Scientist: The target is a TonB C-terminal domain-containing protein from Flavobacterium: MKKFVVLVLGLLFANLGFSKNEINQVEAPLQYNAVEVKPLFPGGMGEFMMFVMKNYQAPENEEGEVLTGTIHVSIIIDKEGNVTNVQILRDLGNAGKEVKRVLAKCPKWTPGRNKGENVAVEYNFPITIK

The starting binder is a nanobody: EVQLVESGGGLVQPGGSLTLSCAASGFTFGKYMVAWYRQAPGKKRELVAGIRRRGLMLYMDSVKGRFTISRDNAKNSVYLQMNSLRAEDTAVYYCARLRGGGGGGGGPDHWGQGTLVTVSS

Computed backbone of the complex, before any changes:
């Protein structure tokens, strides 16, 4: 192994806050479409859709109207199956706050697997409001 | 006497399009979430797309970008526009009423009879 590769990695960790424990605890998630075994909501991804549809309460604007458009959501399902790091990549008014509230209620998923090991997986999905 | 009646199925070539319709009666349609499910030969019935009373629509990854669910509460109807059809879309498609009306709980509580979609060259 070439010694300068180790030096470069060390500099990157230093620039990221000088904590190997934080780097060792933070694993880059695999993309949902790239993982060997996809994580699953209890009962399957159809039940995840039902969970979101059942619990989501559309916020209204000042005129009592529901905004229309698409919310782009990113979640991480970690190695224990917990939904973490809910990110609203593109919001629709304040609808992303409601999405986060709903996803905070997620039960534990079956984690994704890669090379025989549980892995963190990033799953991106849209919610369309008409 | 809740009724859900699907129509619009048929034989279509790969890359083709179909529009499925589901006519609902015997209940207050506008108060219920509705979904399309499908069942291919030898497979479990699976969700395709769902739509709430107003607004929210979700799609399974296998159909996202190709299928569009919609509803017309004045006509007590739900629709599934299917584009860019593939052989793996061959299935009996079912309209389903999802449990609602203030009760809690999830999943279908009533099904239609189904309409067959065959995608074959």
């Amino acid at each position: 192994m070439k010694k300068f590769v180790v030096l470069v990695l060390g500099l990157l960790f230093a620039n990221l806050g000088f904590s190997k424990n934080e780097i060792n605890q933070v694993e880059a998630p695999l993309q949902y479409n790239a993982v060997e075994v996809k994580p699953l909501f209890p009962g399957g991804m159809g039940e995840f859709m039902m969970f979101v549809m059942k619990n989501y309460q559309a916020p209204e604007n000042e005129e009592g109207e529901v905004l229309t458009g698409t919310i782009h959501v990113s979640i991480i399902i970690d190695k224990e199956g917990n939904v973490t790091n809910v990110q609203i990549l593109r919001d629709l008014g304040n609808a992303g706050k409601e999405v986060k509230r709903v996803l905070a209620k997620c039960p534990k998923w079956t984690p994704g697997r890669n090379k025989g090991e549980n892995v963190a997986v990033e799953y991106n999905f849209p919610i369309t409001i008409k | 006497e809740v009724q859900l009646v699907e129509s619009g199925g048929g034989l279509v070539q790969p890359g083709g399009s179909l529009t499925l319709s589901c006519a609902a009666s015997g209940f207050t349609f506008g108060k219920y979430m509705v979904a399309w499910y499908r069942q291919a030969p030898g497979k479990k019935r699976e969700l395709v797309a769902g739509i709430r009373r107003r607004g929210l629509m979700l799609y399974m990854d296998s159909v996202k970008g190709r299928f569009t669910i919609s509803r017309d509460n004045a006509k007590n109807s739900v629709y599934l526009q299917m584009n860019s059809l593939r052989a793996e879309d061959t299935a009996v498609y079912y309209c389903a009423r999802l449990r609602g009306g203030g009760g809690g709980g999830g999943g279908p509580d009533h099904w239609g009879q189904g309409t067959l979609v065959t995608v074959s060259s």

Where do they meet, numbering each chain sequentially rather than by an antibody scheme?

Colleague: Binder CDR2 and nearby residues cover a target helix bearing M49, M50 and M53, and CDR2 pairs with the target strand around T128. All structures and outcomes here are computed, not measured.

Scientist: What would you anticipate from G50->V, G55->T and L56->P in the binder?

Colleague: G50 grazes target M53, G55 makes a backbone hydrogen bond with target K130, and L56 rests against target M53, Y56, I127 and I129. I'd expect a large decline in binding. No reliable pose emerges; proline may distort the pairing strand, but its effect isn't isolated.

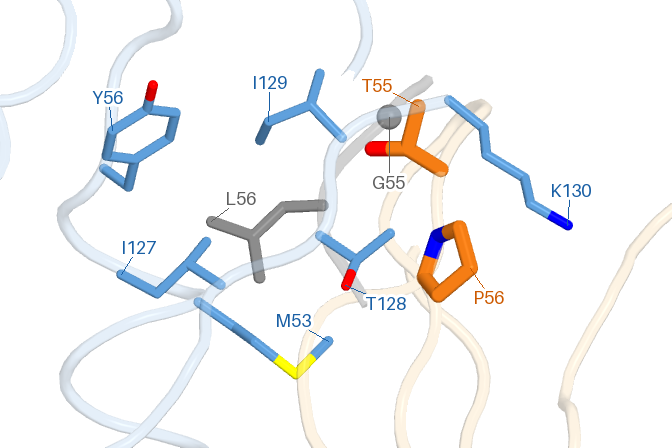
L56->P and G55->T overlaid on the earlier pose near target I127 and K130, with old side chains gray, new ones orange and target residues blue. These views use one predicted model apiece and draw its polar contacts as dashes; some don't hold up in repeat predictions, and the text doesn't count them.

Scientist: Is R52->W with L58->F and G105->Y an improvement?

Colleague: R52 hydrogen-bonds to the target backbone at M53 and Y56, L58 nestles among target M49, V52, M53 and I127, and CDR3's G105 brushes target K54. No, it's a large predicted setback, with no dependable pose. The aromatic rings may crowd the interface.

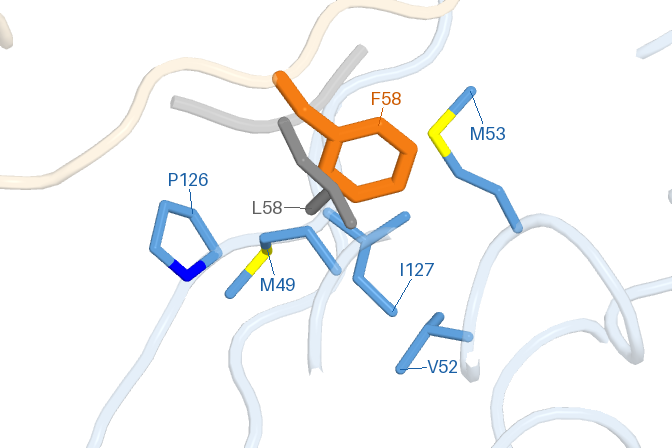
L58->F beside target M49, V52, M53 and I127.

Scientist: Is R52->W with L56->Y likely to be harmful?

Colleague: These replace the same backbone-bonding arginine and the leucine against target I127 and I129. Yes, likely very harmful. The binder can't be placed confidently, perhaps because the rings need too much room.

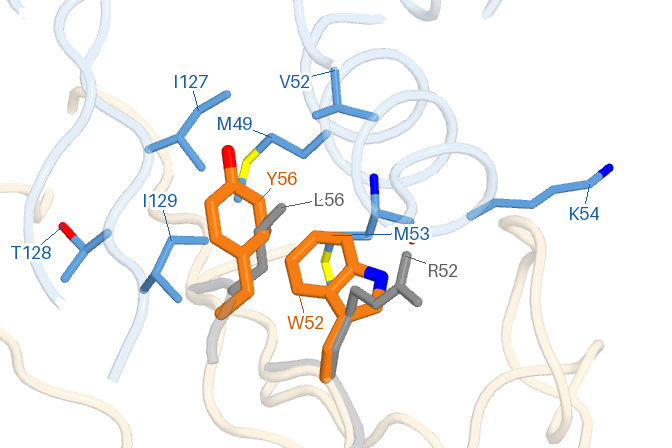
L56->Y and R52->W overlaid on the earlier pose near target M53 and I129.

Scientist: What would you expect from M33->F and G55->H?

Colleague: M33, in CDR1, lies against target M53 and K54, while G55 pairs with target K130. A predicted decline. Without a trustworthy pose, the cause is unclear.

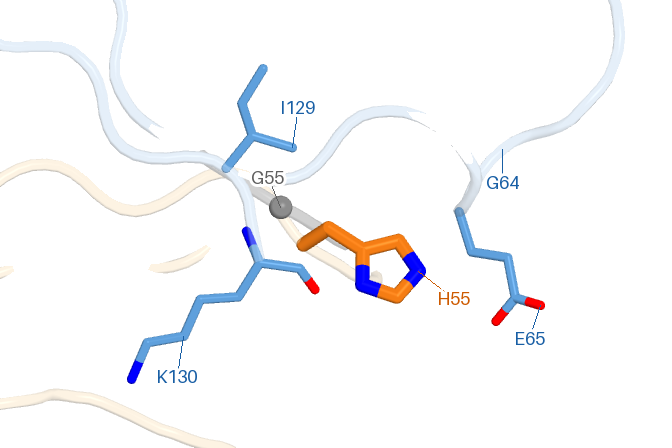
G55->H near target E65, I129 and K130.

Scientist: Do G50->L, M57->D and G104->E beat the incumbent?

Colleague: M57 pairs backbones with target T128 and leans on T128 and K130; the glycines skim target M53 and K54, respectively. No, predicted binding is far worse, and the pose is uncertain. Aspartate generally suits strands poorly, which may contribute.

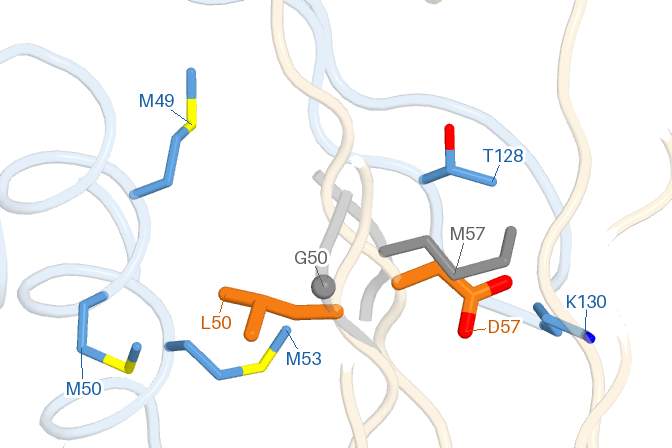
M57->D and G50->L with target M50, M53, T128 and K130.

Scientist: Are G55->Y, Y59->T and R99->W likely to hurt?

Colleague: G55 has its bond to target K130, while Y59 and R99 only graze target M49 and K54, respectively. Yes, they're predicted to hurt. There's no reliable pose to explain why.

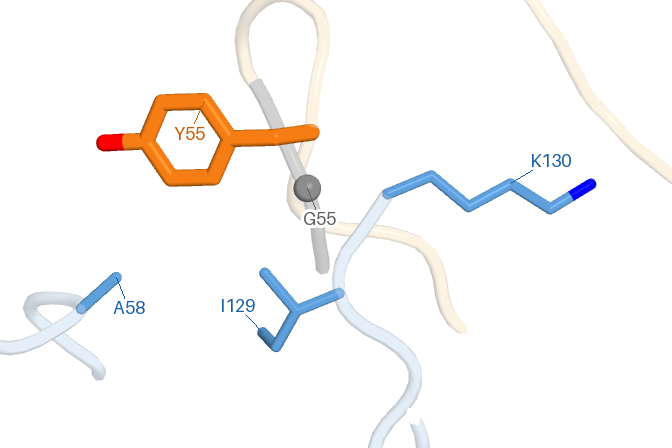
G55->Y near target A58, I129 and K130.

Scientist: Suppose the step is A35->S, R52->G, M57->D and Y59->D?

Colleague: A35 has no steady contact, R52 and M57 bond to the target backbone, and Y59 brushes target M49. Expect a large decline, with no settled pose. Placing acids near this greasy surface may be costly.

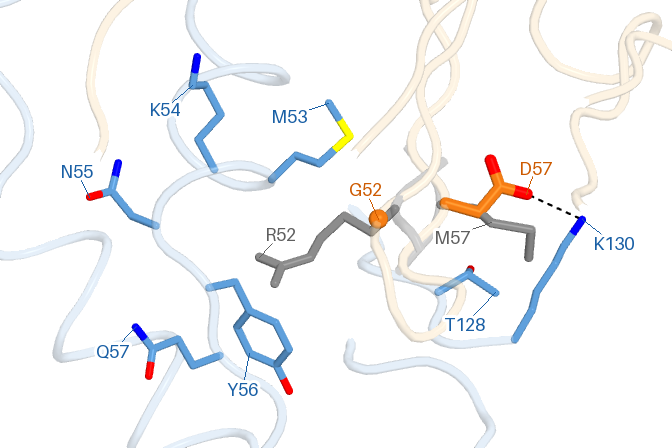
M57->D and R52->G near target M53, Y56 and T128.

Scientist: Is G50->M with R99->D an improvement?

Colleague: The old residues lightly touch target M53 and K54, respectively. No, it's predicted to be on par, so the start remains the incumbent. The new methionine reaches target M49, M50 and M53, while the aspartate finds no steady partner. But binder M33 loses target K54, and binder L47 loses target M50, so gains and losses may cancel.

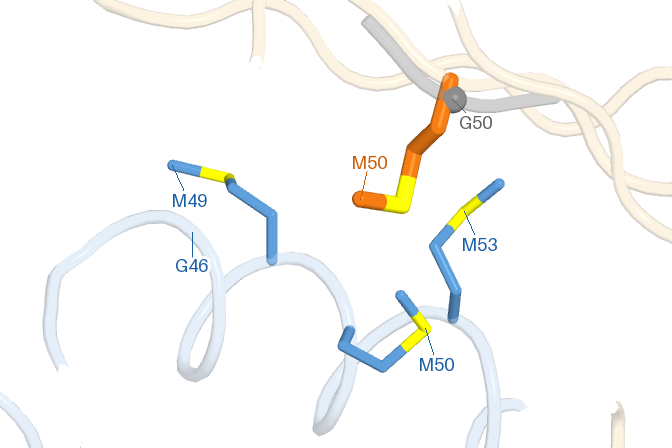
G50->M facing target M49, M50 and M53.

Scientist: Would R52->N with G106->S be harmful?

Colleague: R52 holds the target backbone at M53 and Y56, and G106 skims target K54. No, it's predicted to be beneficial, and becomes the incumbent. N52 only grazes the arginine's partners, but S106 settles against target K54, and binder G104 gains a backbone hydrogen bond to that lysine. The arginine's bonds appear dispensable, though either change could supply the gain.

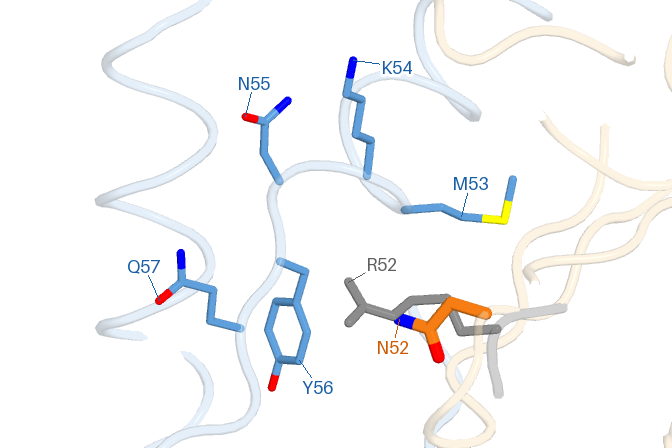
R52->N beside target M53, K54 and Y56.

Scientist: From there, what do you anticipate for L58->Y, Y59->F and S106->T?

Colleague: L58 sits between the target's helix and strand, Y59 brushes target M49, and S106 meets target K54. A large predicted decline, without a credible pose. Tyrosine may be too bulky or polar for the leucine's niche.

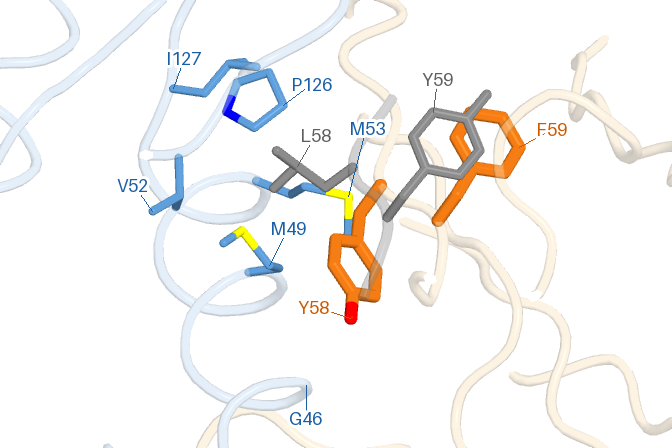
L58->Y and Y59->F near target M49, V52 and I127.

Scientist: Do G50->I, G55->S, L58->F and S106->I improve on the incumbent?

Colleague: G50 grazes target M53, G55 pairs with target K130, L58 fills its niche, and S106 touches target K54. No, predicted binding falls. I50 gains the helix methionines and I106 adds target E47, but S55 lacks the backbone bond and F58 keeps only target M49. Binder L47 and M60 also lose helix contacts, suggesting that added bulk shifts the fit.

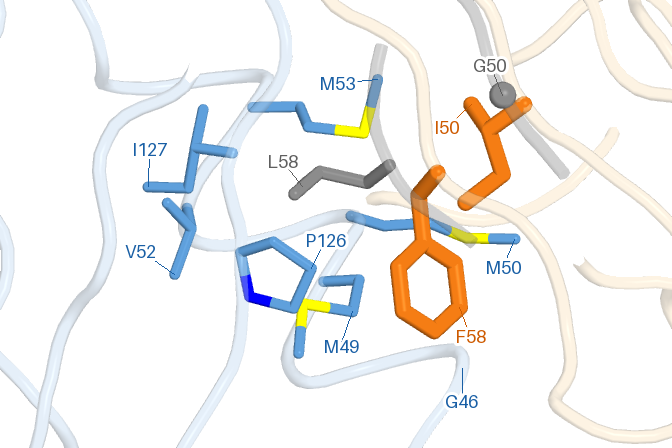
L58->F and G50->I with target M49, M50, M53 and I127.

Scientist: Is G50->D with G105->A likely to do harm?

Colleague: These glycines just reach target M53 and K54, respectively. Yes, severe harm is predicted. No pose is dependable, but burying a charge among methionines is a plausible cause.

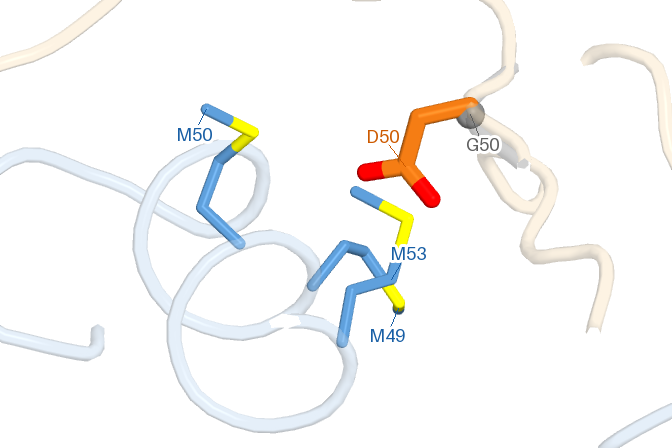
G50->D overlaid on the earlier pose by target M49, M50 and M53.

Scientist: What would N52->F, M57->D and L58->V do?

Colleague: N52 skims target M53 and Y56, M57 pairs with target T128, and L58 bridges helix and strand. Expect a large decline, with the placement unresolved. Aspartate may weaken the pairing, and valine may not reach far enough.

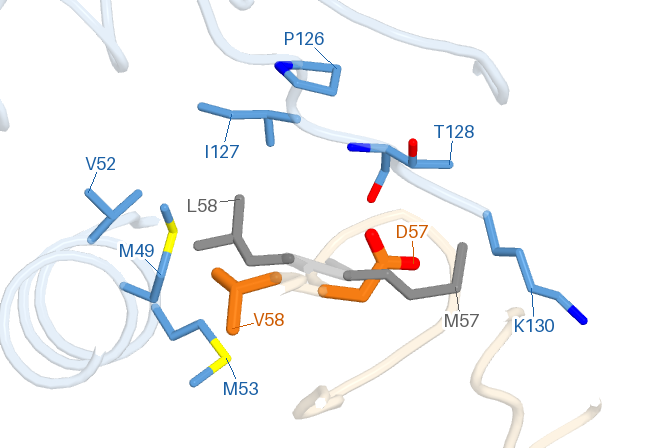
L58->V and M57->D overlaid on the earlier pose near target V52, I127 and T128.

Scientist: Is the variant with R54->Y, L58->M, L98->G and G100->M an improvement?

Colleague: R54 and G100 have no steady partners, L58 contacts target M49, V52, M53 and I127, and L98 touches target M50. Yes, a large predicted improvement, and the new incumbent. Y54 lies along target Y56, Q57 and A58, while M58 keeps the helix contacts and trades target I127 for F125. G98 and M100 make no lasting contact.

Elsewhere, binder M33, N52 and G101 gain helix contacts, while binder D61 and K64 lose target Y123 and P126. The tyrosine's broad face and M58's flexibility plausibly help, but neither is tested alone.

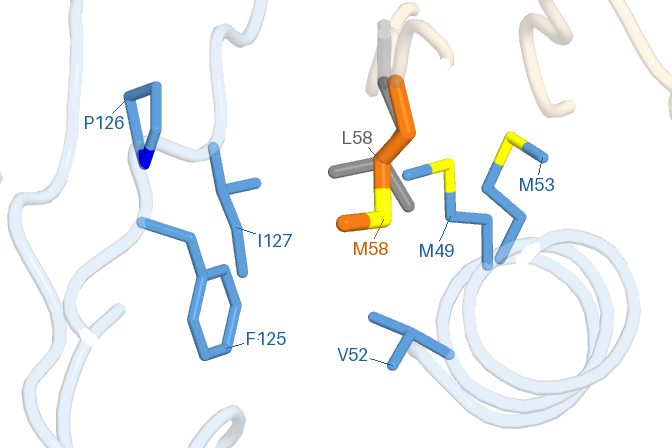
L58->M among target M49, V52, M53 and F125.

Scientist: Are M33->I, G55->R and M57->I likely to be harmful?

Colleague: M33 now touches target M50, M53 and K54, while G55 and M57 pair with target K130 and T128. No, they're predicted to help, and all carry forward. Those contacts persist, and R55 adds packing against target K130. Binder K64 regains target P126, though binder L47 loses target M50. Isoleucine's preference for strands may steady the pairing, and position 55 evidently needn't be glycine.

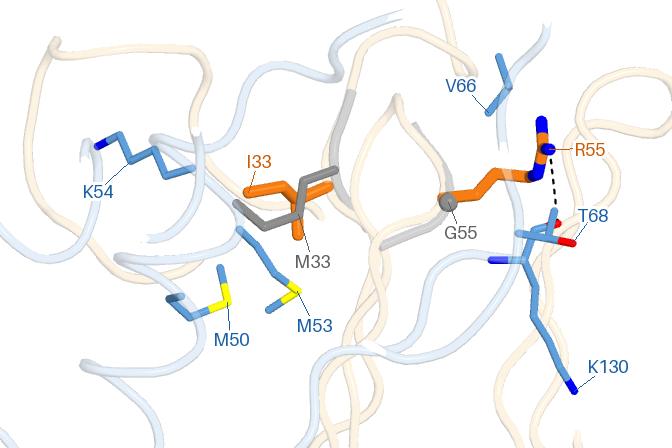
M33->I and G55->R near target M50, M53, K54 and K130.

Scientist: What do you expect from I33->N, R55->T and R99->Y?

Colleague: I33 rests on the target helix, R55 pairs with target K130, and R99 brushes target K54. A large predicted decline. T55 keeps both bond and packing, Y99 has no steady partner, and N33 only grazes target M53 and K54. Lost hydrophobic packing at 33 seems the likeliest cause.

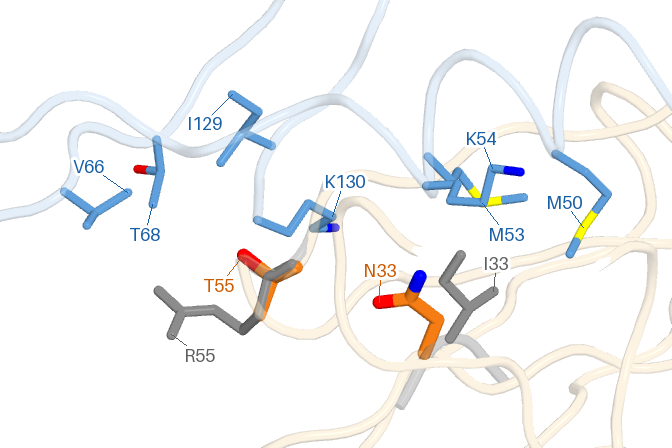
R55->T and I33->N near target M53, K54 and K130.

Scientist: Do Y54->R, R55->G, I57->M and S106->G beat the incumbent?

Colleague: Y54 covers the target's Y56 to A58 loop, R55 and I57 pair with target K130 and T128, and S106 now skims target E47, M50 and K54. No, predicted binding drops sharply. The pairing survives, and G106 gains backbone hydrogen bonds to target E47 and K54. However, R54 merely brushes target A58 and I129, and G55 loses the packing on K130. Hydrogen bonds apparently don't make up for that side-chain contact.

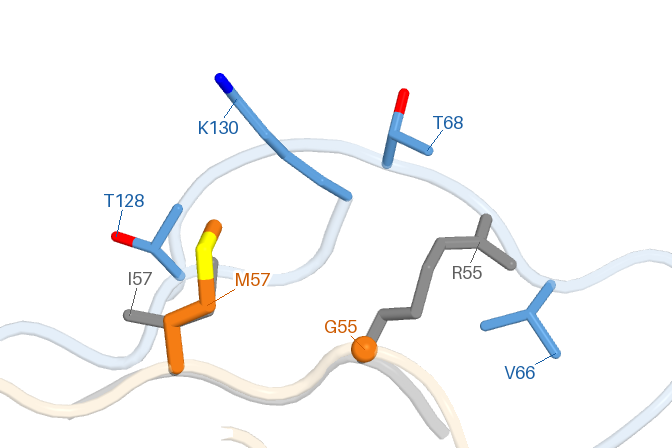
I57->M and R55->G beside target T128 and K130.

Scientist: Which design is best overall?

Colleague: The one carrying M33->I, R52->N, R54->Y, G55->R, M57->I, L58->M, L98->G, G100->M and G106->S. Its interface is confidently modelled, and it's predicted to bind far better than the start: EVQLVESGGGLVQPGGSLTLSCAASGFTFGKYIVAWYRQAPGKKRELVAGINRYRLIMYMDSVKGRFTISRDNAKNSVYLQMNSLRAEDTAVYYCARGRMGGGGGSGPDHWGQGTLVTVSS

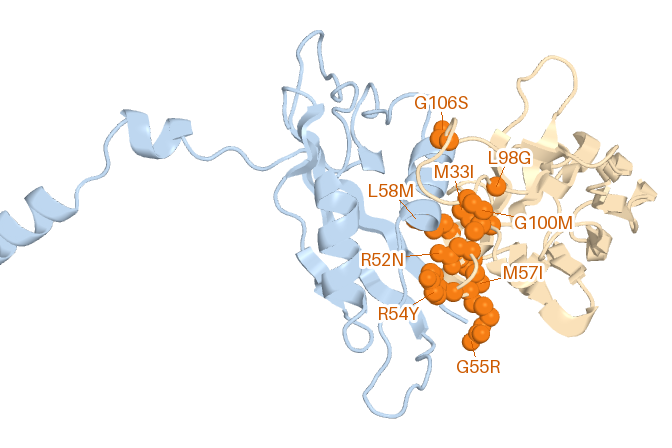
The final complex, with the target pale blue, the binder pale orange and side chains that differ from the start as orange spheres.

Scientist: So what does this target want from a binder?

Colleague: The predictions favor nonpolar cover for its methionine-rich helix, from binder I33, L47, M58 and M60, with compact N52 hydrogen-bonding to the target backbone at M53. They favor backbone pairing through binder R55 and I57, leucine at 56 against target I127 and I129, and an aromatic at 54 over the loop after the helix.

They disfavor designs with aspartate at binder 50 or 57, asparagine at 33, proline at 56, or aromatics at 52, 56 or 58. Because the changes come in groups, each preference is an inference, but the pattern favors aliphatic side chains in the center of the interface and a ring at its edge.